User: My target is peroxiredoxin-6, an antioxidant enzyme.

Target sequence: MPGGLLLGDEAPNFEANTTIGRIRFHDFLGDSWGILFSHPRDFTPVCTTELGRAAKLAPEFAKRNVKLIALSIDSVEDHLAWSKDINAYNGETPTEKLPFPIIDDKGRDLAILLGMLDPVEKDDNNMPVTARVVFIFGPDKKLKLSILYPATTGRNFDEILRVVDSLQLTGTKPVATPVDWKKGESVMVVPTLSEEEAKQCFPKGVFTKELPSGKKYLRYTPQP

Starting nanobody: QVQLQESGGGLVQAGGSLRLSCAASAALSDFFKVGWYRQAPGKERAAAAAAILGNFIFAADSVKGRFTISRDNAKNTVYLQMNSLKPEDTAVYYCAASRNQFSEADYWGQGTQVTVSS

Modelled complex:
């Protein structure tokens, strides 16, 4: 039964053919964070701009110890040929080389397993294609965040980078990022910390917002 | 339901050392926070040391440099190594844990007495 992935699920250790050859997913990830992102079809406008932006941002993901890997129902041959268009879009030499591999999921086995199919977007054979999905896995191989977009909504890869920063920060420090947070801005102290714990853990200071309930849970600290 | 069992308490002379153990009935990776609270006579229970998100270590100012929290994941056990003990460290020590960021502690041990004599 395909149910897709829920937060905290371990990524399946699938094998797949990609533009860099056959891989086993957990071996590809190693000790890194991983982002598996799907797109509907090669040689289409929104998908080209998205993978172009992902390629431009690849150094930023690498700095964060994040490996990128894409997926669609197109063939490896199509992926390689299409990479020339992606590179040309970026103003680069139009080679078949991208800073991340692309999975051939022609049979849709992975898209079904992972819950990545878009039931309303069809190919020429009236078969569903992949939605614009992003899965972010931690080094523990567990799903930390997912994004699901329809075919008509291009993804914001700066947002993907922003949420990686949030996940890596909040995975190592007892804080949470508030609404509309940008890297460098103040964060929230998790409710688990008492007043005394928070004061000692965050020497830059803790600001507690007064609330009508009289409860003191709305606490901010400069990004640690 | 998680069970926490402390051991290792007792009487020790000032300047001495003691190691407390807390055996959990669940994997330590299941906890957002696991650590040690203490309650001295006539005082409120207060956090002494904790591991948060596995590797983020809190230690109260009064025990910093003297108490060290550590873990043995294979045994689902958390330790508190207490060095350079002082009479003011005399308290009942409780192991406590939470599964998530939203509560201070969901599970408590029964406590173990540590008495530091002059």
């Amino acid at each position: 039964m395909p149910g897709g992935l829920l937060l905290g699920d371990e990524a399946p250790n699938f094998e797949a053919n990609t533009t860099i050859g056959r891989i086993r997913f957990h071996d590809f990830l190693g000790d890194s964070w991983g982002i598996l992102f799907s797109h509907p079809r090669d040689f289409t406008p929104v998908c080209t701009t998205e993978l172009g932006r992902a390629a431009k941002l690849a150094p930023e993901f690498a700095k964060r110890n994040v490996k990128l890997i894409a997926l669609s129902i197109d063939s490896v041959e199509d992926h390689l040929a299409w990479s020339k268009d992606i590179n040309a879009y970026n103003g680069e030499t139009p080679t078949e080389k991208l800073p991340f591999p692309i999975i051939d999921d022609k049979g849709r086995d992975l898209a079904i397993l992972l819950g990545m199919l878009d039931p309303v977007e069809k190919d020429d054979n009236n078969m569903p294609v992949t939605a614009r999905v992003v899965f972010i896995f931690g080094p523990d191989k567990k799903l930390k965040l997912s994004i699901l977009y329809p075919a008509t909504t291009g993804r914001n890869f700066d947002e993907i980078l922003r949420v990686v920063d949030s996940l890596q920060l909040t995975g190592t420090k007892p804080v949470a990022t508030p609404v509309d947070w940008k890297k460098g801005e103040s964060v929230m102290v998790v409710p688990t910390l008492s007043e005394e714990e928070a004061k000692q853990c965050f020497p830059k200071g803790v600001f507690t917002k007064e609330l009508p309930s009289g409860k003191k849970y709305l606490r901010y600290t400069p990004q640690p | 339901q998680v069970q926490l069992q402390e051991s290792g308490g007792g009487l020790v002379q000032a300047g001495g050392s003691l190691r407390l153990s807390c055996a959990a009935s669940a994997a330590l990776s299941d906890f957002f926070k696991v650590g040690w609270y203490r309650q001295a006579p006539g005082k409120e229970r207060a956090a002494a040391a904790a591991a948060i998100l596995g590797n983020f270590i809190f230690a109260a100012d009064s025990v910093k440099g003297r108490f060290t929290i550590s873990r043995d994941n294979a045994k689902n056990t958390v330790y508190l190594q207490m060095n350079s003990l002082k009479p003011e460290d005399t308290a009942v020590y409780y192991c406590a844990a939470s599964r998530n960021q939203f509560s201070e502690a969901d599970y408590w041990g029964q406590g173990t007495q540590v008495t530091v004599s002059s």

Where is the site?

Model: It centres on target residues Thr170 to Pro174 and Val190 to Cys201. Every structure and binding verdict here comes from prediction, not measurement. Numbering is sequential along each chain; residues mentioned above 118 are the target's, the rest the binder's.

User: Does combining Phe58→Glu, Ser98→Asn, Asn100→Tyr and Phe102→His strengthen or weaken the complex?

Model: Phe58 rests against Glu197, Gln200 and Cys201; Ser98 grazes Thr192, with which Asn100 and Phe102 make backbone hydrogen bonds. The predicted complex weakens greatly, leaving no reliable pose. Glu58 may repel Glu197.

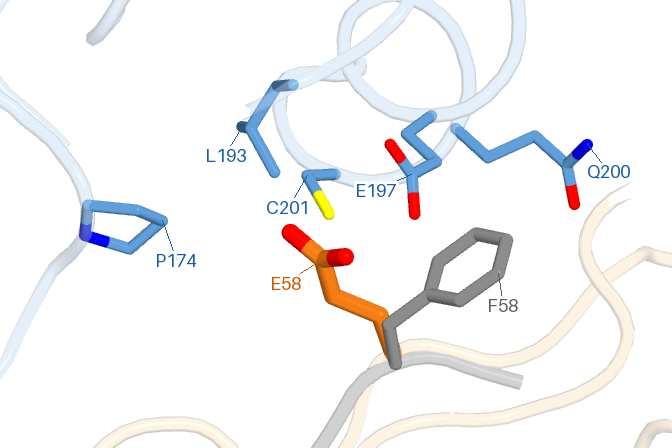
Phe58→Glu overlaid on the earlier pose near target Glu197 and Gln200, with the old side chain gray, the new orange and target residues blue. Here and below, any dashes link polar atoms that lie close in one sampled model; the text goes by what most predictions agree on, which may be fewer bonds.

User: True or false: Lys33→Arg with Phe56→Ile would outperform the running best.

Model: Lys33 touches Thr192 and salt-bridges Glu197; Phe56 covers Lys173, Pro174 and Cys201. False, the prediction is roughly a tie, so the start stays. Arg33 keeps the bridge and Ile56 loses Cys201, perhaps offset by a new salt bridge from Asp30 to Lys142.

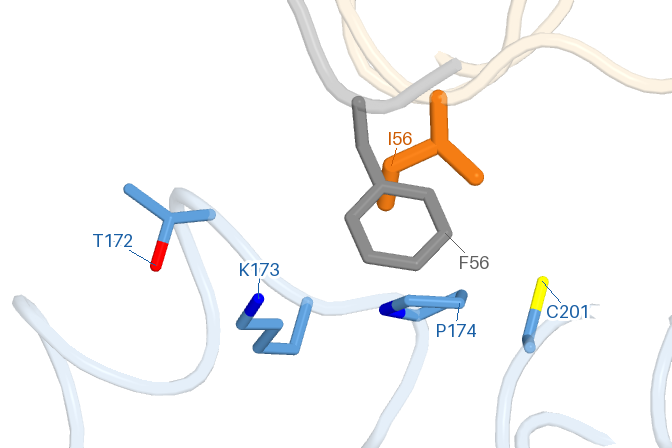
Phe56→Ile beside target Lys173, Pro174 and Cys201.

User: Describe the change in predicted affinity from Ile52→Asp, Leu53→Ile and Asn100→Asp.

Model: Ile52 touches Pro174, Leu53 lies along Gly171 to Lys173, and Asn100 bonds to Thr192. Predicted affinity falls sharply, with no dependable pose. Burying aspartate against proline is plausibly costly.

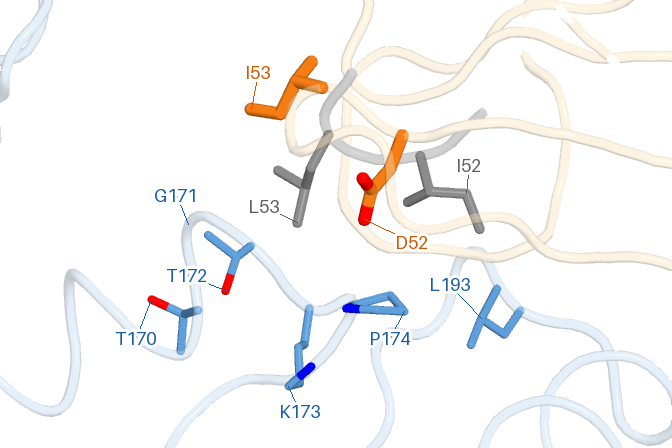
Leu53→Ile and Ile52→Asp overlaid on the earlier pose near target Gly171 to Pro174.

User: Do Lys33→Gln, Phe56→Ile, Phe58→Lys and Glu104→Ser reduce affinity?

Model: Lys33 pairs with Glu197, Glu104 sits near that like charge, and both phenylalanines touch Cys201. Yes, modelled affinity seems to drop steeply, and placement becomes uncertain. Losing the bridge and both rings probably outweighs any relief from repulsion.

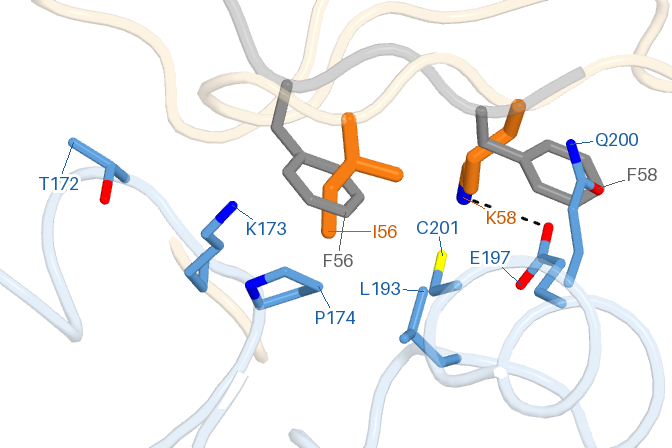
Phe58→Lys and Phe56→Ile near target Pro174, Glu197 and Cys201.

User: Do Phe32→Leu, Lys33→Arg, Ile52→Ser and Phe58→Pro strengthen or weaken the complex?

Model: Phe32 contacts Val190 and Thr192, Ile52 meets Pro174, and Lys33 and Phe58 meet Glu197. The predicted complex is far weaker, its pose unresolved. Arg33 was tolerated earlier, so lost nonpolar packing or backbone distortion by proline seems likelier.

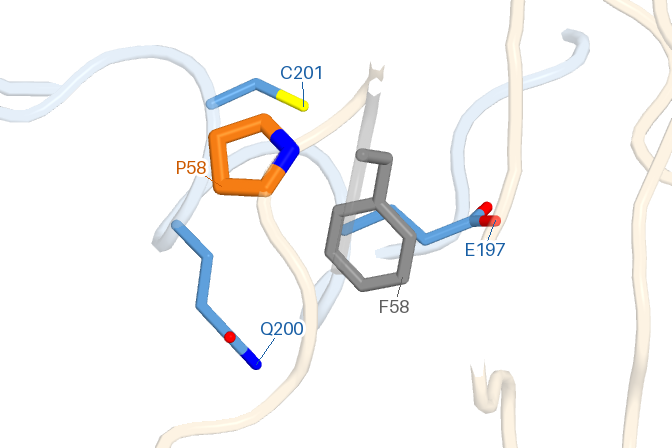
Phe58→Pro overlaid on the earlier pose near target Glu197, Gln200 and Cys201.

User: True or false: Phe32→Thr, Lys33→His and Asn100→Leu would beat the running best.

Model: All three original residues contact Thr192. False, the variant is predicted to do much worse, without a trustworthy pose. Histidine, shorter and mostly neutral, probably cannot replace lysine opposite Glu197.

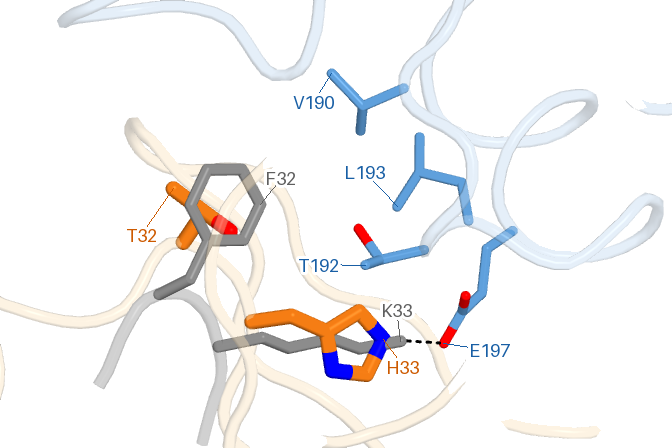
Lys33→His and Phe32→Thr near target Val190, Thr192 and Glu197.

User: How does predicted affinity change with Phe32→Leu, Ile52→Asp and Phe56→Gly?

Model: Phe32 covers Val190, while Ile52 and Phe56 meet Pro174. Predicted affinity plunges and no clear pose emerges, probably because so much hydrophobic surface disappears.

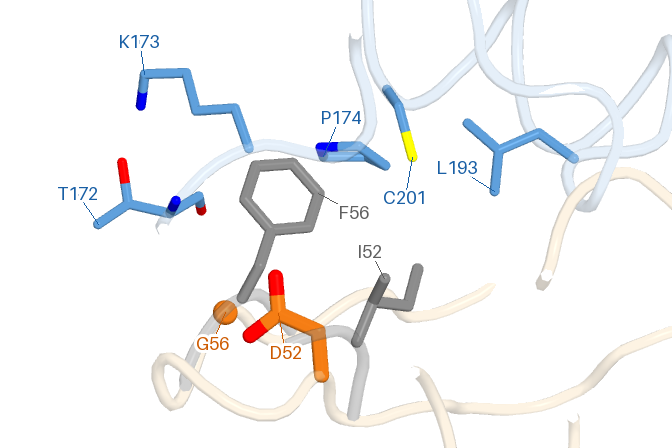
Phe56→Gly and Ile52→Asp overlaid on the earlier pose near target Pro174 and Cys201.

User: Do Phe58→Leu, Ser98→Leu, Ser103→Asp and Glu104→Lys reduce affinity?

Model: Phe58 and Glu104 neighbour Glu197; Ser98 grazes Thr192 and Ser103 bonds to it. Yes, computed affinity seems far lower, with no settled pose. Lys104 should suit Glu197, so the cost may lie in the other substitutions.

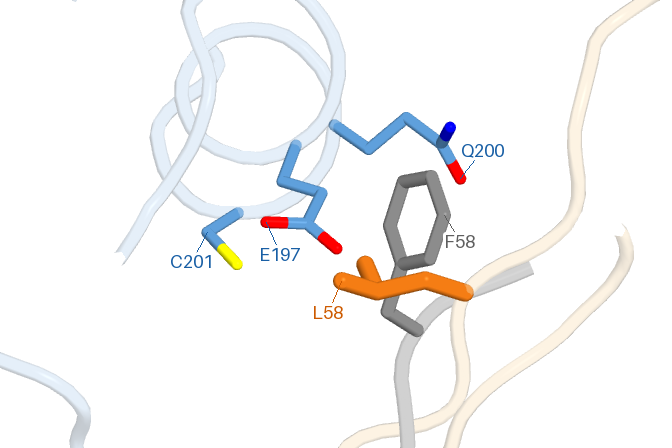
Phe58→Leu beside target Glu197, Gln200 and Cys201.

User: Does Phe56→Tyr with Gln101→Thr strengthen or weaken the complex?

Model: Phe56 touches Lys173, Pro174 and Cys201; Gln101 touches Val190 and makes backbone hydrogen bonds with Thr192. The predicted complex strengthens, making this the running best. Those contacts persist, while Lys33 adds packing against Glu197 and Ile52 against Leu193, suggesting a snugger fit.

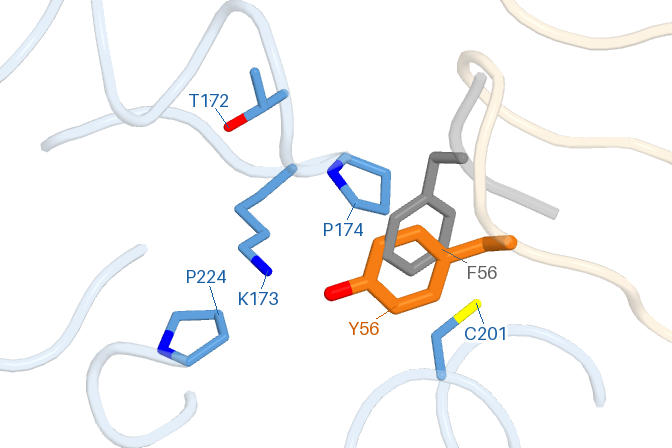
Phe56→Tyr beside target Lys173, Pro174 and Cys201.

User: True or false: adding Asn100→Gly, Thr101→Arg and Ser103→Gly would outperform that design.

Model: All three current residues make backbone bonds with Thr192. True, it is predicted to bind better and becomes the running best. Arg101 adds a hydrogen bond to Thr170's backbone. The glycines only brush Thr192, but may let the loop settle more easily.

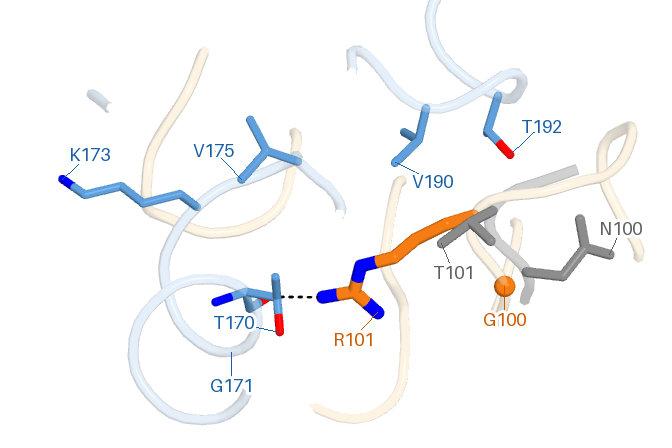
Thr101→Arg and Asn100→Gly near target Thr170, Val190 and Thr192.

User: Describe the predicted effect of Tyr56→Phe with Arg101→Ile.

Model: Tyr56 covers Lys173, Pro174 and Cys201; Arg101 reaches Thr170, Val190 and Thr192. Predicted affinity falls. Phe56 keeps the same partners, but Ile101 loses the Thr170 bond and some bonding to Thr192, a possible cause.

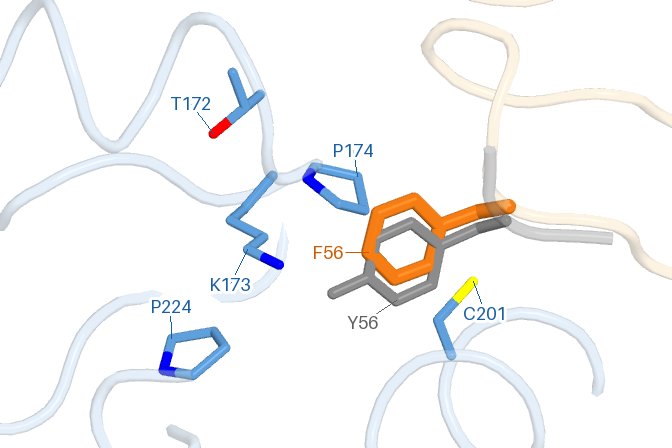
Tyr56→Phe beside target Lys173, Pro174 and Cys201.

User: Do Phe32→Leu, Lys33→Glu, Leu53→Gln and Ser98→Arg reduce affinity?

Model: Phe32 now touches Pro174, Val190, Thr192 and Leu193; Lys33 bridges to Glu197, Leu53 meets Thr172 and Lys173, and Ser98 grazes Thr192. Yes, modelled affinity seems to decrease greatly. Gln53 and Arg98 gain bonds to the target's backbone, but Leu32 loses Thr192 and Leu193, and Glu33 probably repels Glu197.

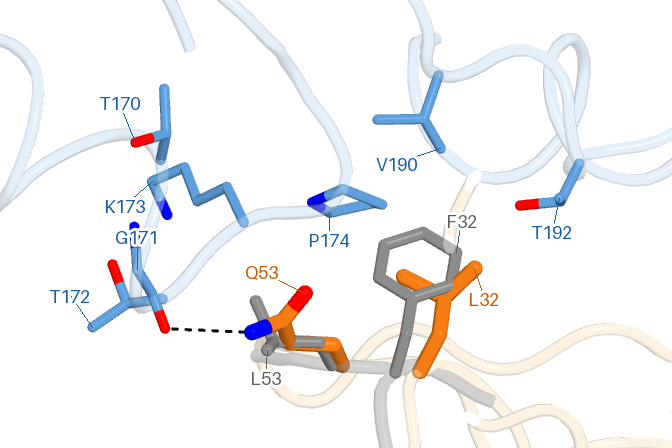
Leu53→Gln and Phe32→Leu near target Gly171, Pro174 and Val190.

User: Do Ile52→Phe, Leu53→Ile, Asn55→Asp and Arg101→Thr strengthen or weaken the complex?

Model: Ile52 touches Pro174, Leu193 and Glu197, and Leu53 touches Thr172 and Lys173; Asn55 has no stable partner, and Arg101 bonds to Thr170 and Thr192. The predicted complex strengthens, and these substitutions carry forward. Phe52 also reaches Cys201, Ile53 meets Gly171, Lys173 and Pro174, and Asp30 bridges to Lys142. Fuller packing may outweigh the lost Thr170 bond.

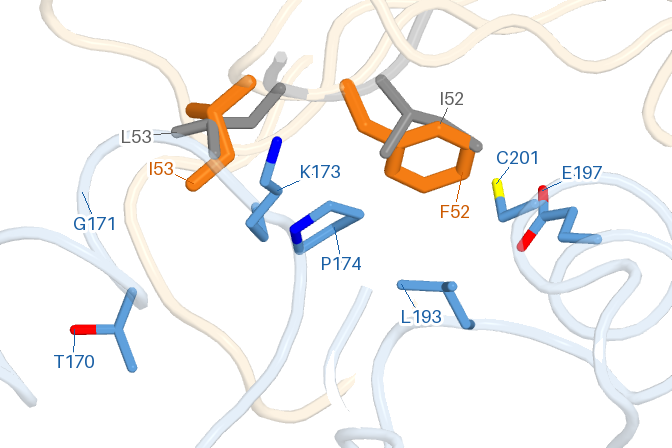
Ile52→Phe and Leu53→Ile near target Pro174, Leu193 and Cys201.

User: True or false: Asp30→Asn, Ile53→Leu and Thr101→Ile would outperform the running best.

Model: Asp30 pairs with Lys142, Ile53 reaches Gly171 and Pro174, and Thr101 bonds to Thr192. False, predicted binding is far worse. The bridge disappears, Leu53 shifts to Thr172 and Lys173, and bonding to Thr192 thins; each may contribute.

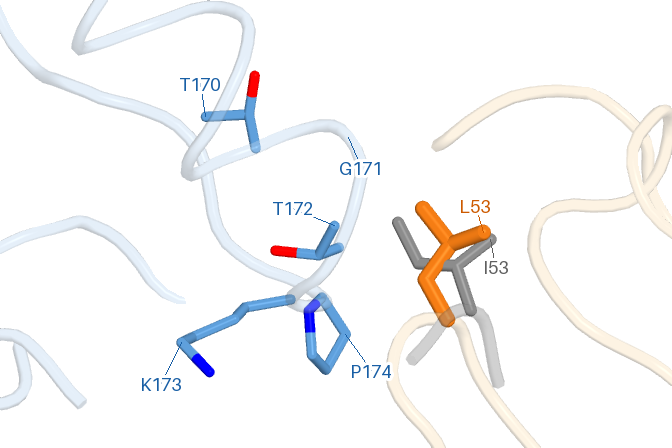
Ile53→Leu beside target Gly171 to Pro174.

User: What happens to predicted affinity with Tyr56→Phe, Thr101→Ile, Phe102→Tyr and Gly103→Ser?

Model: Tyr56 sits against Pro174, Phe102 touches Pro191, and residues 101 to 103 bond to Thr192. Predicted affinity falls. Their packing persists, but each of those loop positions loses backbone bonding to Thr192, the likely cost.

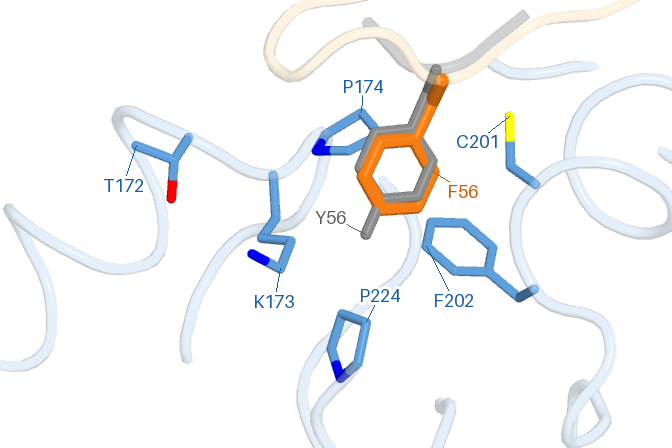
Tyr56→Phe near target Pro174, Cys201 and Phe202.

User: Do Asp30→Tyr, Ile53→Tyr and Tyr56→Met reduce affinity?

Model: Asp30 bridges to Lys142, while Ile53 and Tyr56 both contact Lys173 and Pro174. Yes, computed affinity seems much lower. Met56 gains Phe202, but Tyr53 keeps only Gly171. Losing the bridge and the Lys173 packing probably matters more.

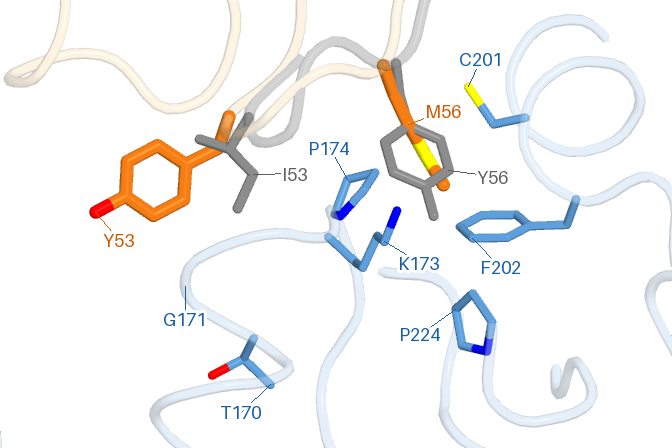
Tyr56→Met and Ile53→Tyr near target Gly171, Pro174 and Phe202.

User: Do Asp55→Gly, Gly100→Asn, Thr101→Ile and Gly103→Thr strengthen or weaken the complex?

Model: Asp55 has no lasting contact, Gly100 brushes Thr192, and Thr101 and Gly103 bond to it. This step weakens the predicted complex. Phe102 loses Pro191, yet the Thr192 bonds persist and Asn100 adds another, so the contacts explain little.

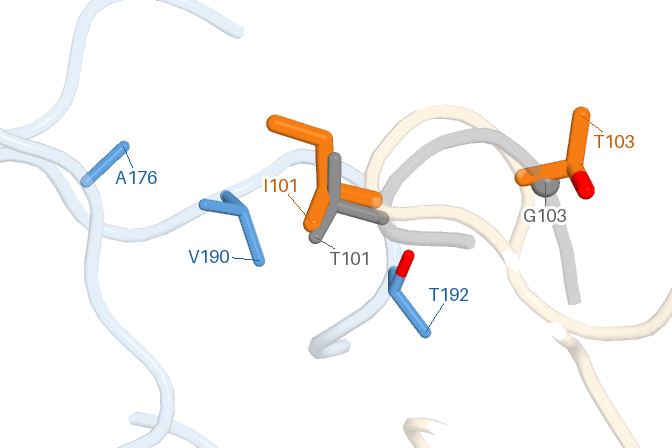
Thr101→Ile and Gly103→Thr near target Val190 and Thr192.

User: Which design is best overall?

Model: The one carrying Ile52→Phe, Leu53→Ile, Asn55→Asp, Phe56→Tyr, Asn100→Gly, Gln101→Thr and Ser103→Gly. It has a confidently modelled interface and is predicted to bind far better than the start.

Its sequence: QVQLQESGGGLVQAGGSLRLSCAASAALSDFFKVGWYRQAPGKERAAAAAAFIGDYIFAADSVKGRFTISRDNAKNTVYLQMNSLKPEDTAVYYCAASRGTFGEADYWGQGTQVTVSS

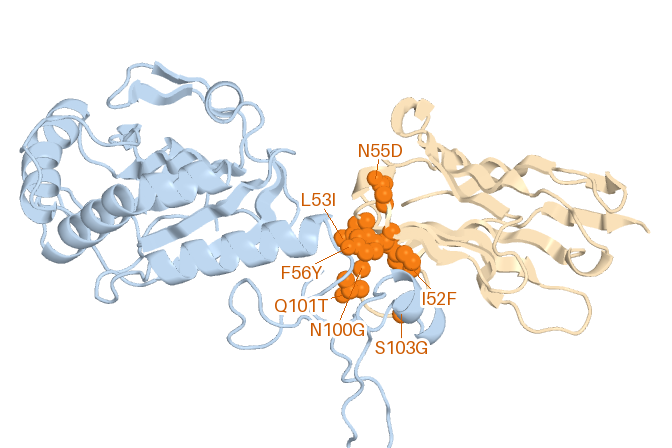
The whole final complex, with the target pale blue, the binder pale orange and side chains that differ from the start as orange spheres.

User: What does this target want from a binder?

Model: Every step combines substitutions, so individual preferences are inferences. The predictions favor aromatic and nonpolar side chains around target Pro174, supplied by binder Phe32, Phe52, Ile53 and Tyr56, with Phe58 against the helix bearing Glu197 and Gln200. They favor complementary charges: binder Lys33 opposite Glu197, and Asp30 opposite Lys142. They also favor backbone hydrogen bonds from CDR3 to target Thr192, with threonine or arginine at 101, phenylalanine at 102 and glycines at 100 and 103.

They disfavor combinations that shrink binder Phe32, replace Phe58, make position 52 polar, remove the charge at 30 or 33, or put isoleucine at 101.